Notebook: substitutions in a nanobody against 4-aminobutyrate aminotransferase

The target was 4-aminobutyrate aminotransferase from Legionella cherrii; the stretch used may be one domain of it.

Target sequence: MKHVSTLSKVLHTKLSGFKEKYEIVGDFRGLGVMQAIELVEDKTTKEPNKAAADRLTRFCLEHGLVVLSCGGYGNVIRLLMPLSTDVNDLEIGLSIIEKGLKTL

Starting nanobody: QVQLQESGGGLVQAGGSLRLSCAASGTIDSIDIMGWYRQAPGKEREFVAAIFPGGNTLYADSVKGRFTISRDNAKNTVYLQMNSLKPEDTAVYYCAVIRPLGSGTRLTYYWGQGTQVTVSS

Folding the sequences together gives this model.
């Protein structure tokens, strides 16, 4: 229980930061460790950006991280984080995602 | 413990088509990604296409619009339909199963032996 709360707090902090820092990140959502990032063309209109989601997913795969694209427009990136995830592995995964965001 | 066998390679004229098949045997996880890579002489192995557990597909920019990856889950078989082939598509094509472990930050790759595709001008 404390471990899951720790993971959720790290995820929320990092994903909130991505939303603030990157124009292409329109939102993040989920419950606990089941988190997703929504990629947009524009933060105001929230126009879906499937091309960015595909590029991010490919970048992550090439760098050793599997994420899943979903949503009706294919612009949502879902994280694969089991409840037993080590915090260090979570930090590595989030680092790969941020590196990918910087290339978009 | 995954064994992969590619088939369907061969010699084809530019503009032609080929369909590659890859049969997977052994233990396949529901979270496994299946894909195709290729290696031309003197070059490193490069990504071609992948199909994810939910059915999402990804393609290298050089093949997008010409190649289509698909999967038959009942047969544990992945296909690569290659249309509008170009001489630069000439390579050994490798089937891959990519297994995410733990948090998804550790990957195990399983490779087939490869099938030669040669596109003549």
């Amino acid at each position: 229980m404390k471990h899951v709360s720790t993971l959720s707090k790290v995820l929320h902090t990092k994903l909130s930061g991505f939303k603030e820092k990157y124009e292409i990140v329109g939102d993040f959502r989920g419950l606990g460790v089941m988190q997703a990032i929504e990629l947009v063309e524009d933060k105001t209109t929230k126009e879906p950006n499937k091309a960015a989601a595909d590029r991010l997913t490919r970048f992550c795969l090439e760098h050793g991280l599997v994420v899943l694209s979903c949503g009706g427009y294919g612009n949502v990136i879902r994280l694969l984080m089991p409840l037993s995830t080590d915090v260090n592995d979570l930090e590595i995964g989030l680092s790969i995602i941020e590196k990918g965001l910087k290339t978009l | 413990q995954v064994q992969l066998q590619e088939s369907g390679g061969g010699l084809v004229q530019a503009g032609g088509s080929l369909r590659l098949s890859c049969a997977a045997s052994g233990t396949i996880d529901s979270i496994d990604i299946m894909g195709w890579y290729r290696q031309a002489p003197g070059k490193e192995r490069e990504f071609v296409a992948a199909i994810f557990p939910g059915g999402n597909t990804l393609y290298a920019d050089s093949v997008k619009g010409r190649f289509t990856i698909s999967r038959d889950n009942a047969k544990n078989t992945v296909y690569l339909q290659m249309n509008s082939l170009k001489p630069e598509d000439t390579a050994v094509y490798y089937c891959a199963v990519i297994r995410p472990l733990g948090s998804g930050t550790r990957l195990t790759y399983y490779w087939g032996q490869g099938t030669q595709v040669t596109v003549s001008s």

Every structure and every binding outcome below was computed by a structure prediction model, and none was measured. Residues are numbered sequentially along each chain as shown.

1. The first mutant carried N56D, S103R and L107F. In the starting nanobody, N56 in CDR2 hydrogen-bonded to the target's S69, through both the side chain and the backbone of that serine. In CDR3, S103 sat against the target's T85 and L107 against its G64. Grafting the three substitutions onto the starting design was predicted to loosen its grip on the target severely, so none was kept. The model could not place this mutant with confidence, which left no new contacts to read. D56 and R103 both brought charge to spots that had held neutral side chains, which may have hurt, but the trial could not separate the three.

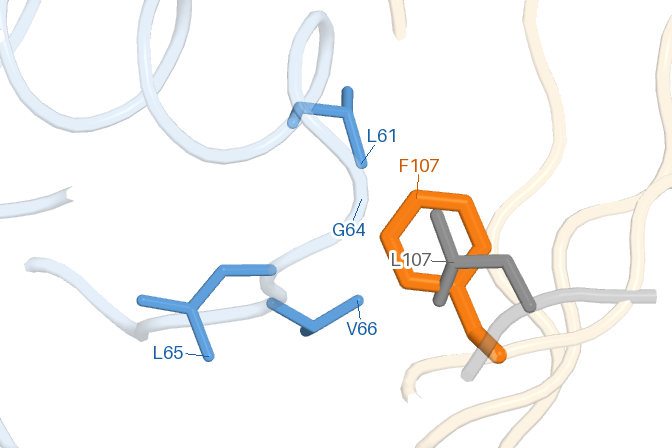
Close-up of L107F with target residues L61, G64, L65 and V66; the old side chain is gray, the new one orange and the target's residues blue. Each close-up shows one of several predicted models, with close polar atoms joined by dashes; the description keeps to bonds found in a majority of the models.

2. The next mutant combined three CDR2 substitutions, F52L, N56L and L58V. F52 had rested on the target's T57, N56 had held its hydrogen bonds to S69, and L58 had covered D54, T57 and R58 on a target helix. Compared with the best design so far, still the starting one, the trio was predicted to reduce affinity for the target by a wide margin, and it was dropped. Again the predicted pose was too uncertain to give contacts. Leucine at 56 cannot hydrogen-bond through its side chain as asparagine does, a likely part of the loss, though the other two changes may have shared in it.

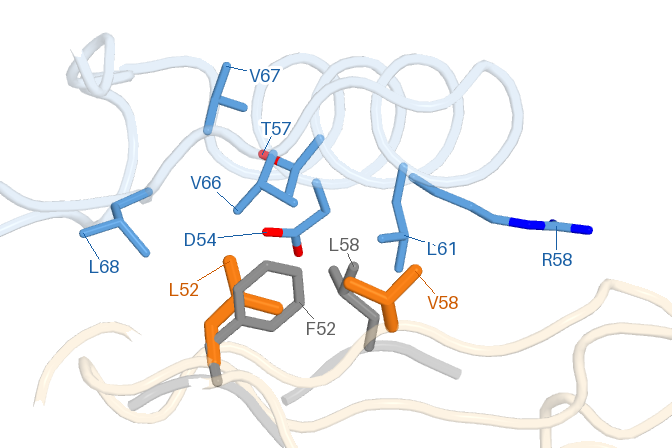
Close-up of F52L and L58V with target residues D54, T57, R58, L61, V66, V67 and L68.

3. This mutant had a single substitution, L58I, at the CDR2 position that lay on the target's D54, T57 and R58. With L58I introduced, the model predicted tighter binding, a plain gain, and the substitution was carried forward. I58 kept its contact with R58 but no longer packed against D54 or T57, while S103 in CDR3 picked up a contact with the target's M81. Leucine and isoleucine are the same size and equally nonpolar, and the contacts do not clearly explain the gain.

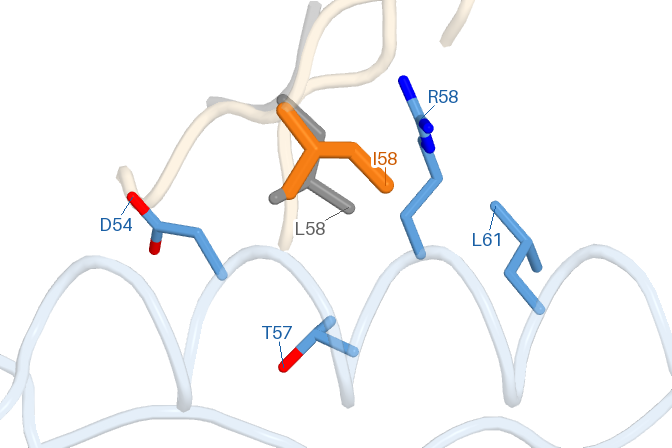
Close-up of L58I with target residues D54, T57, R58 and L61.

4. P100L changed a CDR3 proline that nestled against two nonpolar loop residues of the target, V66 and L80. Under P100L, the interaction with the target was predicted to be strongly disfavoured, and P100 stayed. L100 still touched V66 but lost L80, and S103 let go of M81. Since leucine is also nonpolar, greasiness alone did not seem to be enough here; the shape of proline probably mattered too.

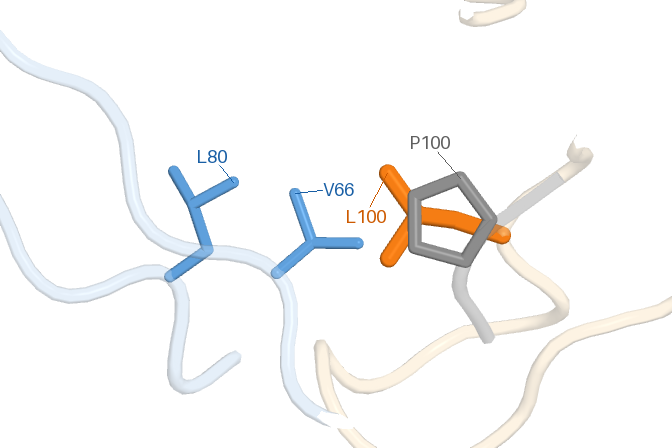
Close-up of P100L with target residues V66 and L80.

5. Here F52L, N56R and T105F were introduced together. F52 packed on the target's T57, and N56 hydrogen-bonded to S69. T105, in CDR3, made only light contact with G64, L65, D89, I92 and G93. Grafting these three onto the best design so far was predicted to loosen its grip on the target greatly, and all were discarded. The mutant had no reliably predicted pose. R56 was much larger than asparagine and positively charged, so it may have fitted poorly beside S69, but the blame could not be divided among the three.

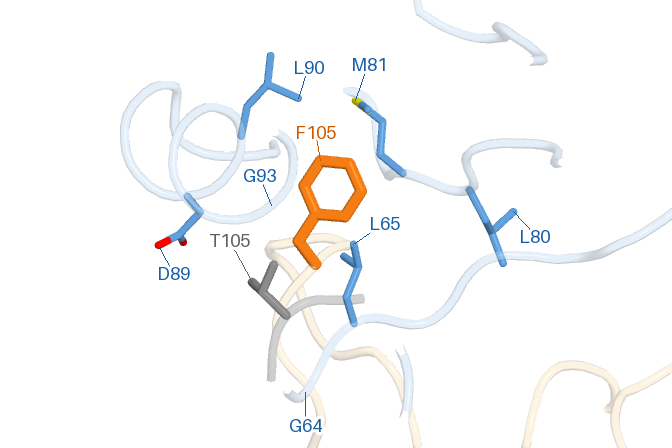
Close-up of T105F with target residues G64, L65, L80, M81, D89, L90 and G93.

6. T105I tested the same CDR3 position alone. T105 had only brushed the pocket formed by the target's G64, L65, D89, I92 and G93. Compared with the best design so far, T105I was predicted to enhance affinity for the target, a plain gain, and it was carried forward alongside I58. I105 now packed firmly on L65, D89 and I92, although S103 lost its contact with M81. The likely reason is that isoleucine, larger and less polar than threonine, better suited the nonpolar L65 and I92.

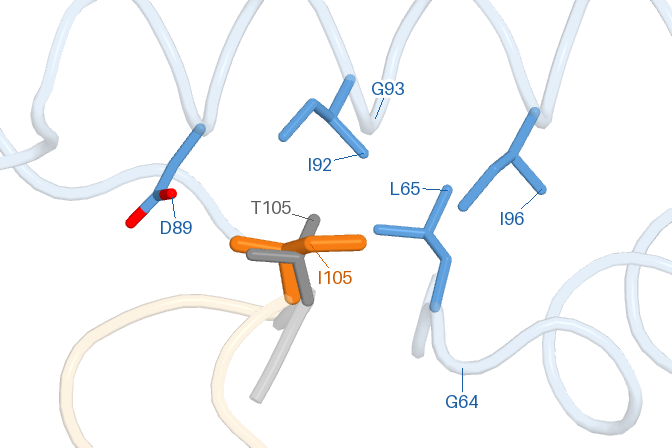
Close-up of T105I with target residues G64, L65, D89, I92, G93 and I96.

7. Y109V altered a tyrosine near the end of CDR3 that lay lightly against the target's L61. With Y109V in place, the model predicted looser binding, and Y109 was retained. V109 had no lasting contact with the target. Valine is much smaller than tyrosine and has no aromatic ring, so it probably fell short of L61.

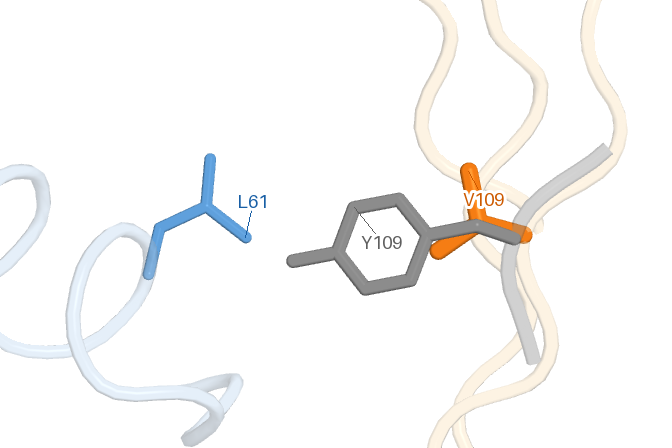
Close-up of Y109V with target residue L61.

8. This mutant changed CDR2 at three places, F52M, T57P and I58L, the last restoring the original leucine. F52 packed on the target's T57, the binder's own T57 had no steady contact, and I58 covered the target's T57 and R58. Under this combination, the interaction with the target was predicted to be favoured, a plain improvement, and all three were carried forward. M52 kept the contact with the target's T57, P57 still touched nothing steadily, and L58 reached D54 as well as T57 and R58. Nearby, P53 came to rest on L68, and N56 exchanged its hydrogen bond to S69 for bonds to K50 and D54. The added contacts fit the gain, but no single substitution can claim it.

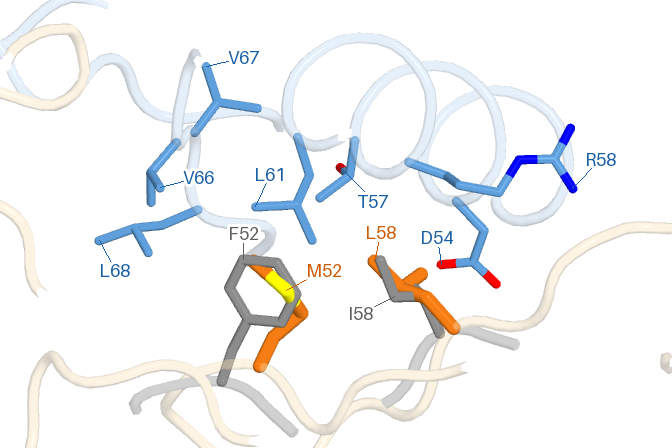
Close-up of F52M and I58L with target residues D54, T57, R58, L61, V66, V67 and L68.

9. M34L fell in CDR1, at a residue with no steady contact with the target. Grafting M34L onto the best design so far was predicted to leave its grip on the target essentially unchanged, so M34 was kept. L34 made no steady contact either. One nonpolar side chain had replaced another of similar size away from the interface, which fits the flat result.

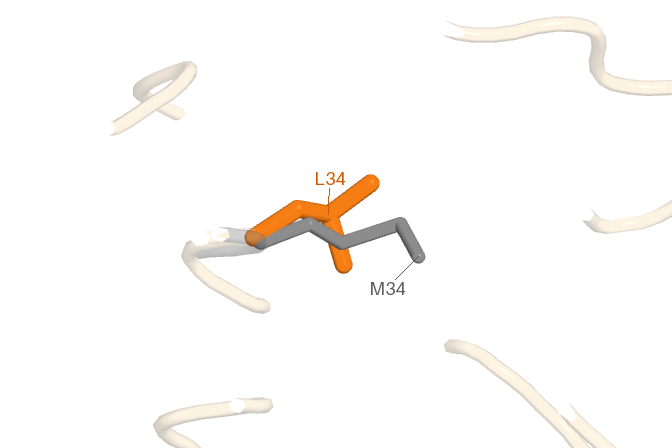
Close-up of M34L, with no target residue near enough to be drawn.

10. I105F returned to the CDR3 position where I105 packed on the target's L65, D89 and I92. Compared with the best design so far, I105F was predicted to reduce affinity for the target, and I105 stayed. F105 held on to L65 and D89 and met G93, but gave up I92. Elsewhere N56 regained a hydrogen bond to S69, while F47, a framework residue, lost its contact with L61. The bulkier aromatic ring probably fitted this pocket less well than isoleucine.

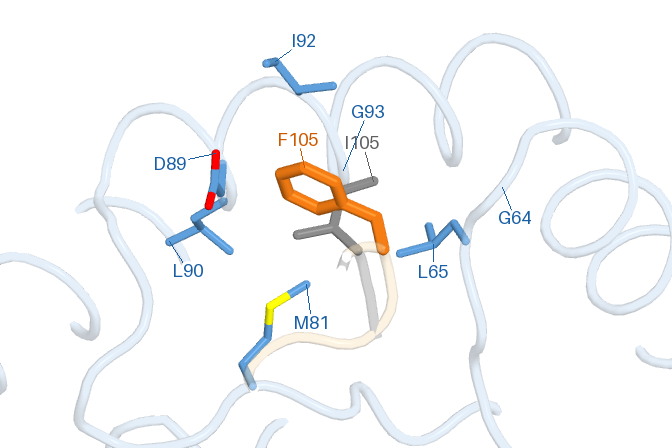
Close-up of I105F with target residues G64, L65, M81, D89, L90, I92 and G93.

11. P53I replaced the CDR2 proline that rested on the target's L68. With P53I introduced, the model predicted much looser binding, and P53 was kept. I53 held no steady contact. Its neighbour M52 left T57 for L68 and L80, N56 formed a backbone-to-backbone hydrogen bond with S69, and F47 lost L61 and E62. Isoleucine is as nonpolar as proline, so the loss more likely reflects a difference in shape than in polarity.

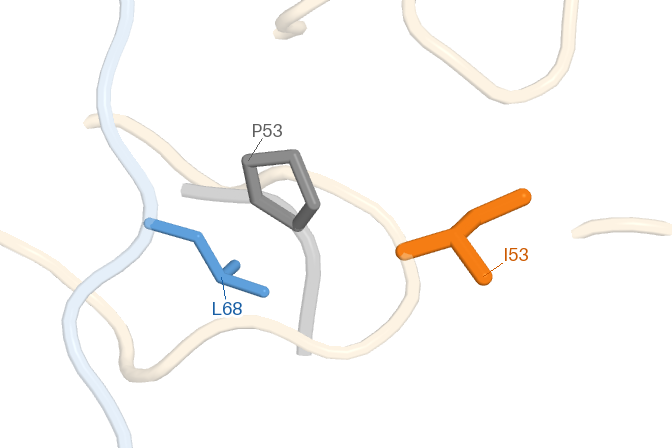
Close-up of P53I with target residue L68.

12. A50D placed an acidic side chain at a small CDR2 residue that just grazed the target's L61. Under A50D, the interaction with the target was predicted to be heavily disfavoured, and A50 remained. No trustworthy pose emerged. A negative charge next to a nonpolar leucine is a poor match, and that is the probable cause.

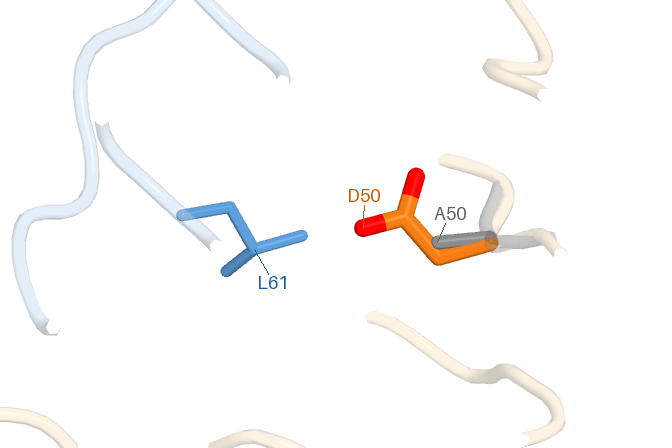
Close-up of A50D, the mutant laid onto the earlier design's pose, with target residue L61.

13. P53T, L58T and Y109R were made together. P53 packed on the target's L68, L58 spanned D54, T57 and R58, and Y109 lightly touched L61 and G64. Grafting the three onto the best design so far was predicted to loosen its grip on the target drastically, and none was adopted. The nanobody settled in a different pose. There R109 formed a salt bridge with D89, but neither T53 nor T58 kept a steady contact. Swapping two nonpolar CDR2 side chains for polar threonines may have cost more than the salt bridge returned, though the shares cannot be separated.

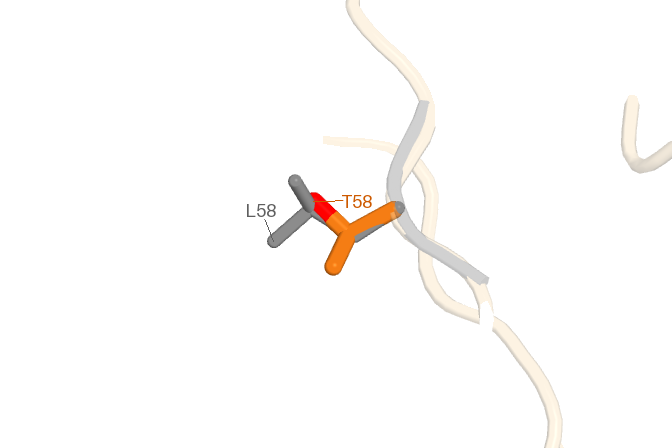
Close-up of L58T, the old binder laid onto the new pose, with no target residue near enough to be drawn.

14. The next mutant joined A50L, G102D and Y109V. A50 grazed the target's L61, G102 in CDR3 lay lightly by P82, and Y109 touched L61 and G64. Compared with the best design so far, the set was predicted to reduce affinity for the target by a large amount, and it was rejected. The pose could not be predicted with confidence. Y109V had already been unfavourable alone in an earlier background, so it may have contributed; A50L and G102D were not tested separately.

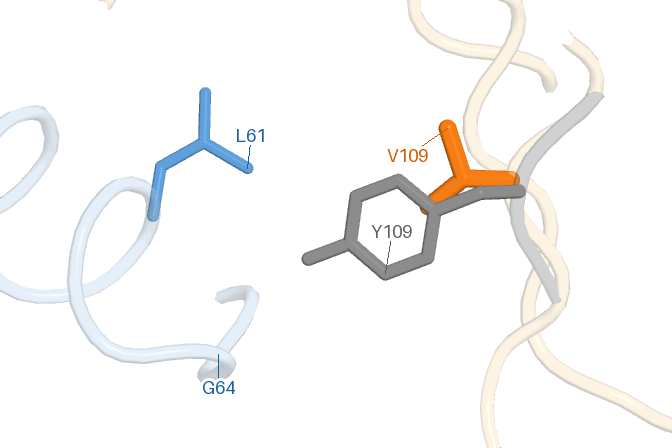
Close-up of Y109V, the mutant laid onto the earlier design's pose, with target residues L61 and G64.

15. I33W enlarged a CDR1 residue that packed on the target's V66. With I33W introduced, the model predicted far looser binding, and I33 was retained. W33 had no dependable placement. Tryptophan is much larger than isoleucine, and there was probably too little room for it beside V66.

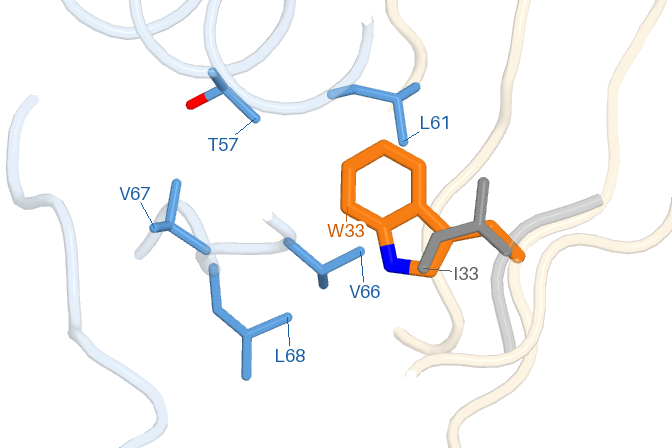
Close-up of I33W with target residues T57, L61, V66, V67 and L68.

16. I105R put a long, positively charged side chain where I105 packed on the target's L65, D89 and I92. Under I105R, the interaction with the target was predicted to be disfavoured, and I105 stayed. R105 touched all three residues and added G93 and I96, yet F47 lost L61 and E62, and G104 lost its backbone-to-backbone hydrogen bond with L80. Despite the acidic D89 nearby, a charged side chain was probably a poor match for L65, I92 and I96.

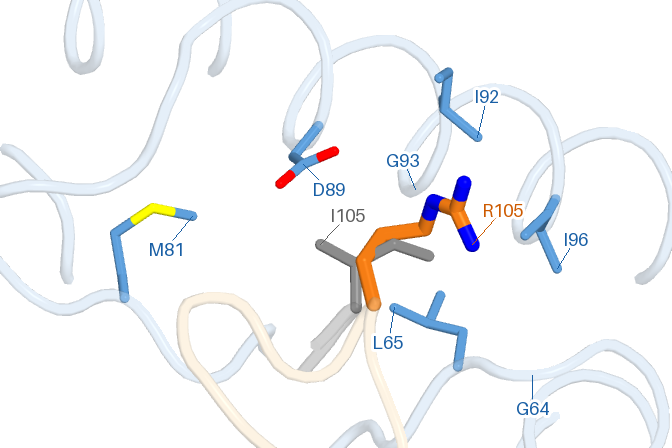
Close-up of I105R with target residues G64, L65, M81, D89, I92, G93 and I96.

17. This mutant combined M52L, I105T and L107I. M52 packed on the target's T57, I105 on L65, D89 and I92, and L107 on G64 and V66. Grafting all three onto the best design so far was predicted to loosen its grip on the target, and the design was left as it was. L52 still met T57, and I107 added L65 to its contacts, but T105 only skimmed G64, L65, D89 and G93. N56 regained S69, while F47 lost L61 and E62 and L58 lost R58. The smaller, more polar threonine at 105 probably contributed, as T105I had helped earlier, but the other two changes cannot be excluded.

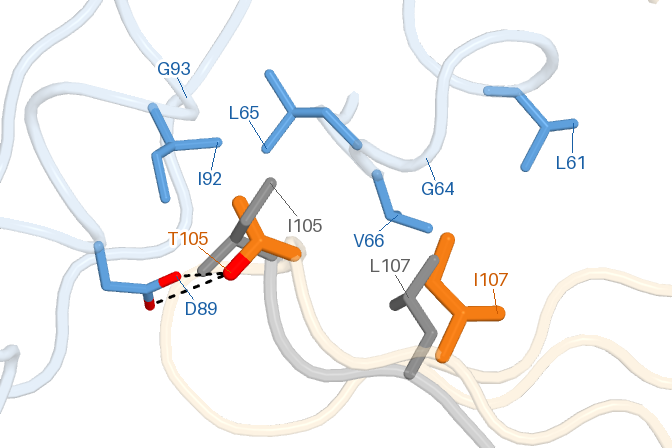
Close-up of I105T and L107I with target residues L61, G64, L65, V66, D89, I92 and G93.

The best design overall was the one reached with mutant 8. It differed from the starting nanobody by F52M, T57P and T105I, with leucine back at 58, and was predicted to bind far better than the start.

Final nanobody: QVQLQESGGGLVQAGGSLRLSCAASGTIDSIDIMGWYRQAPGKEREFVAAIMPGGNPLYADSVKGRFTISRDNAKNTVYLQMNSLKPEDTAVYYCAVIRPLGSGIRLTYYWGQGTQVTVSS

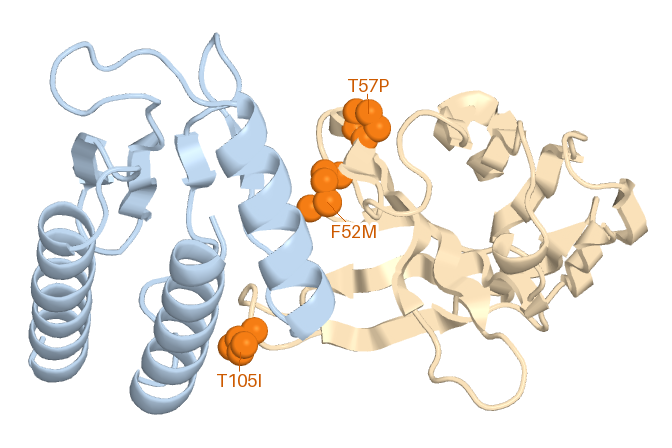
The whole final complex, target pale blue and binder pale orange, with the side chains that differ from the start as orange spheres.

What this target wants from a binder

The predictions favored a mostly nonpolar surface with a few well-placed polar contacts. The clearest lesson was at 105, facing the target's L65, D89 and I92: isoleucine was preferred to threonine, phenylalanine and arginine, although the return to threonine came with other changes. The predictions also favored proline at 100, against V66 and L80, and at 53, against L68. Leucine at 100 and isoleucine at 53 each did much worse alone, so a nonpolar side chain was not sufficient at either place.

Space was limited at two positions. I33, against V66, was favored over bulky tryptophan. At 50, beside L61, small alanine was favored over aspartate; leucine failed there only in company. Y109 was worth keeping for its light contact with L61, since valine was worse alone.

Position 58 called for a nonpolar side chain over D54, T57 and R58. Isoleucine beat leucine early, yet leucine returned in a better combination, so the choice seemed to depend on its neighbours. Valine and threonine there appeared only in losing combinations. Methionine at 52 came in with that same better combination, so its own share is unknown.

Polar contacts had their place too. N56 hydrogen-bonded to K50 and D54 in the final design; aspartate, leucine and arginine there all appeared in poor mutants, but never alone. R106 formed a salt bridge with D89, and D61 formed salt bridges with R55 and R58. Neither was varied, so keeping them is a sensible default rather than a tested rule. What the predictions most consistently advised against was charge beside the nonpolar L61, L65 and I92, and extra bulk against V66.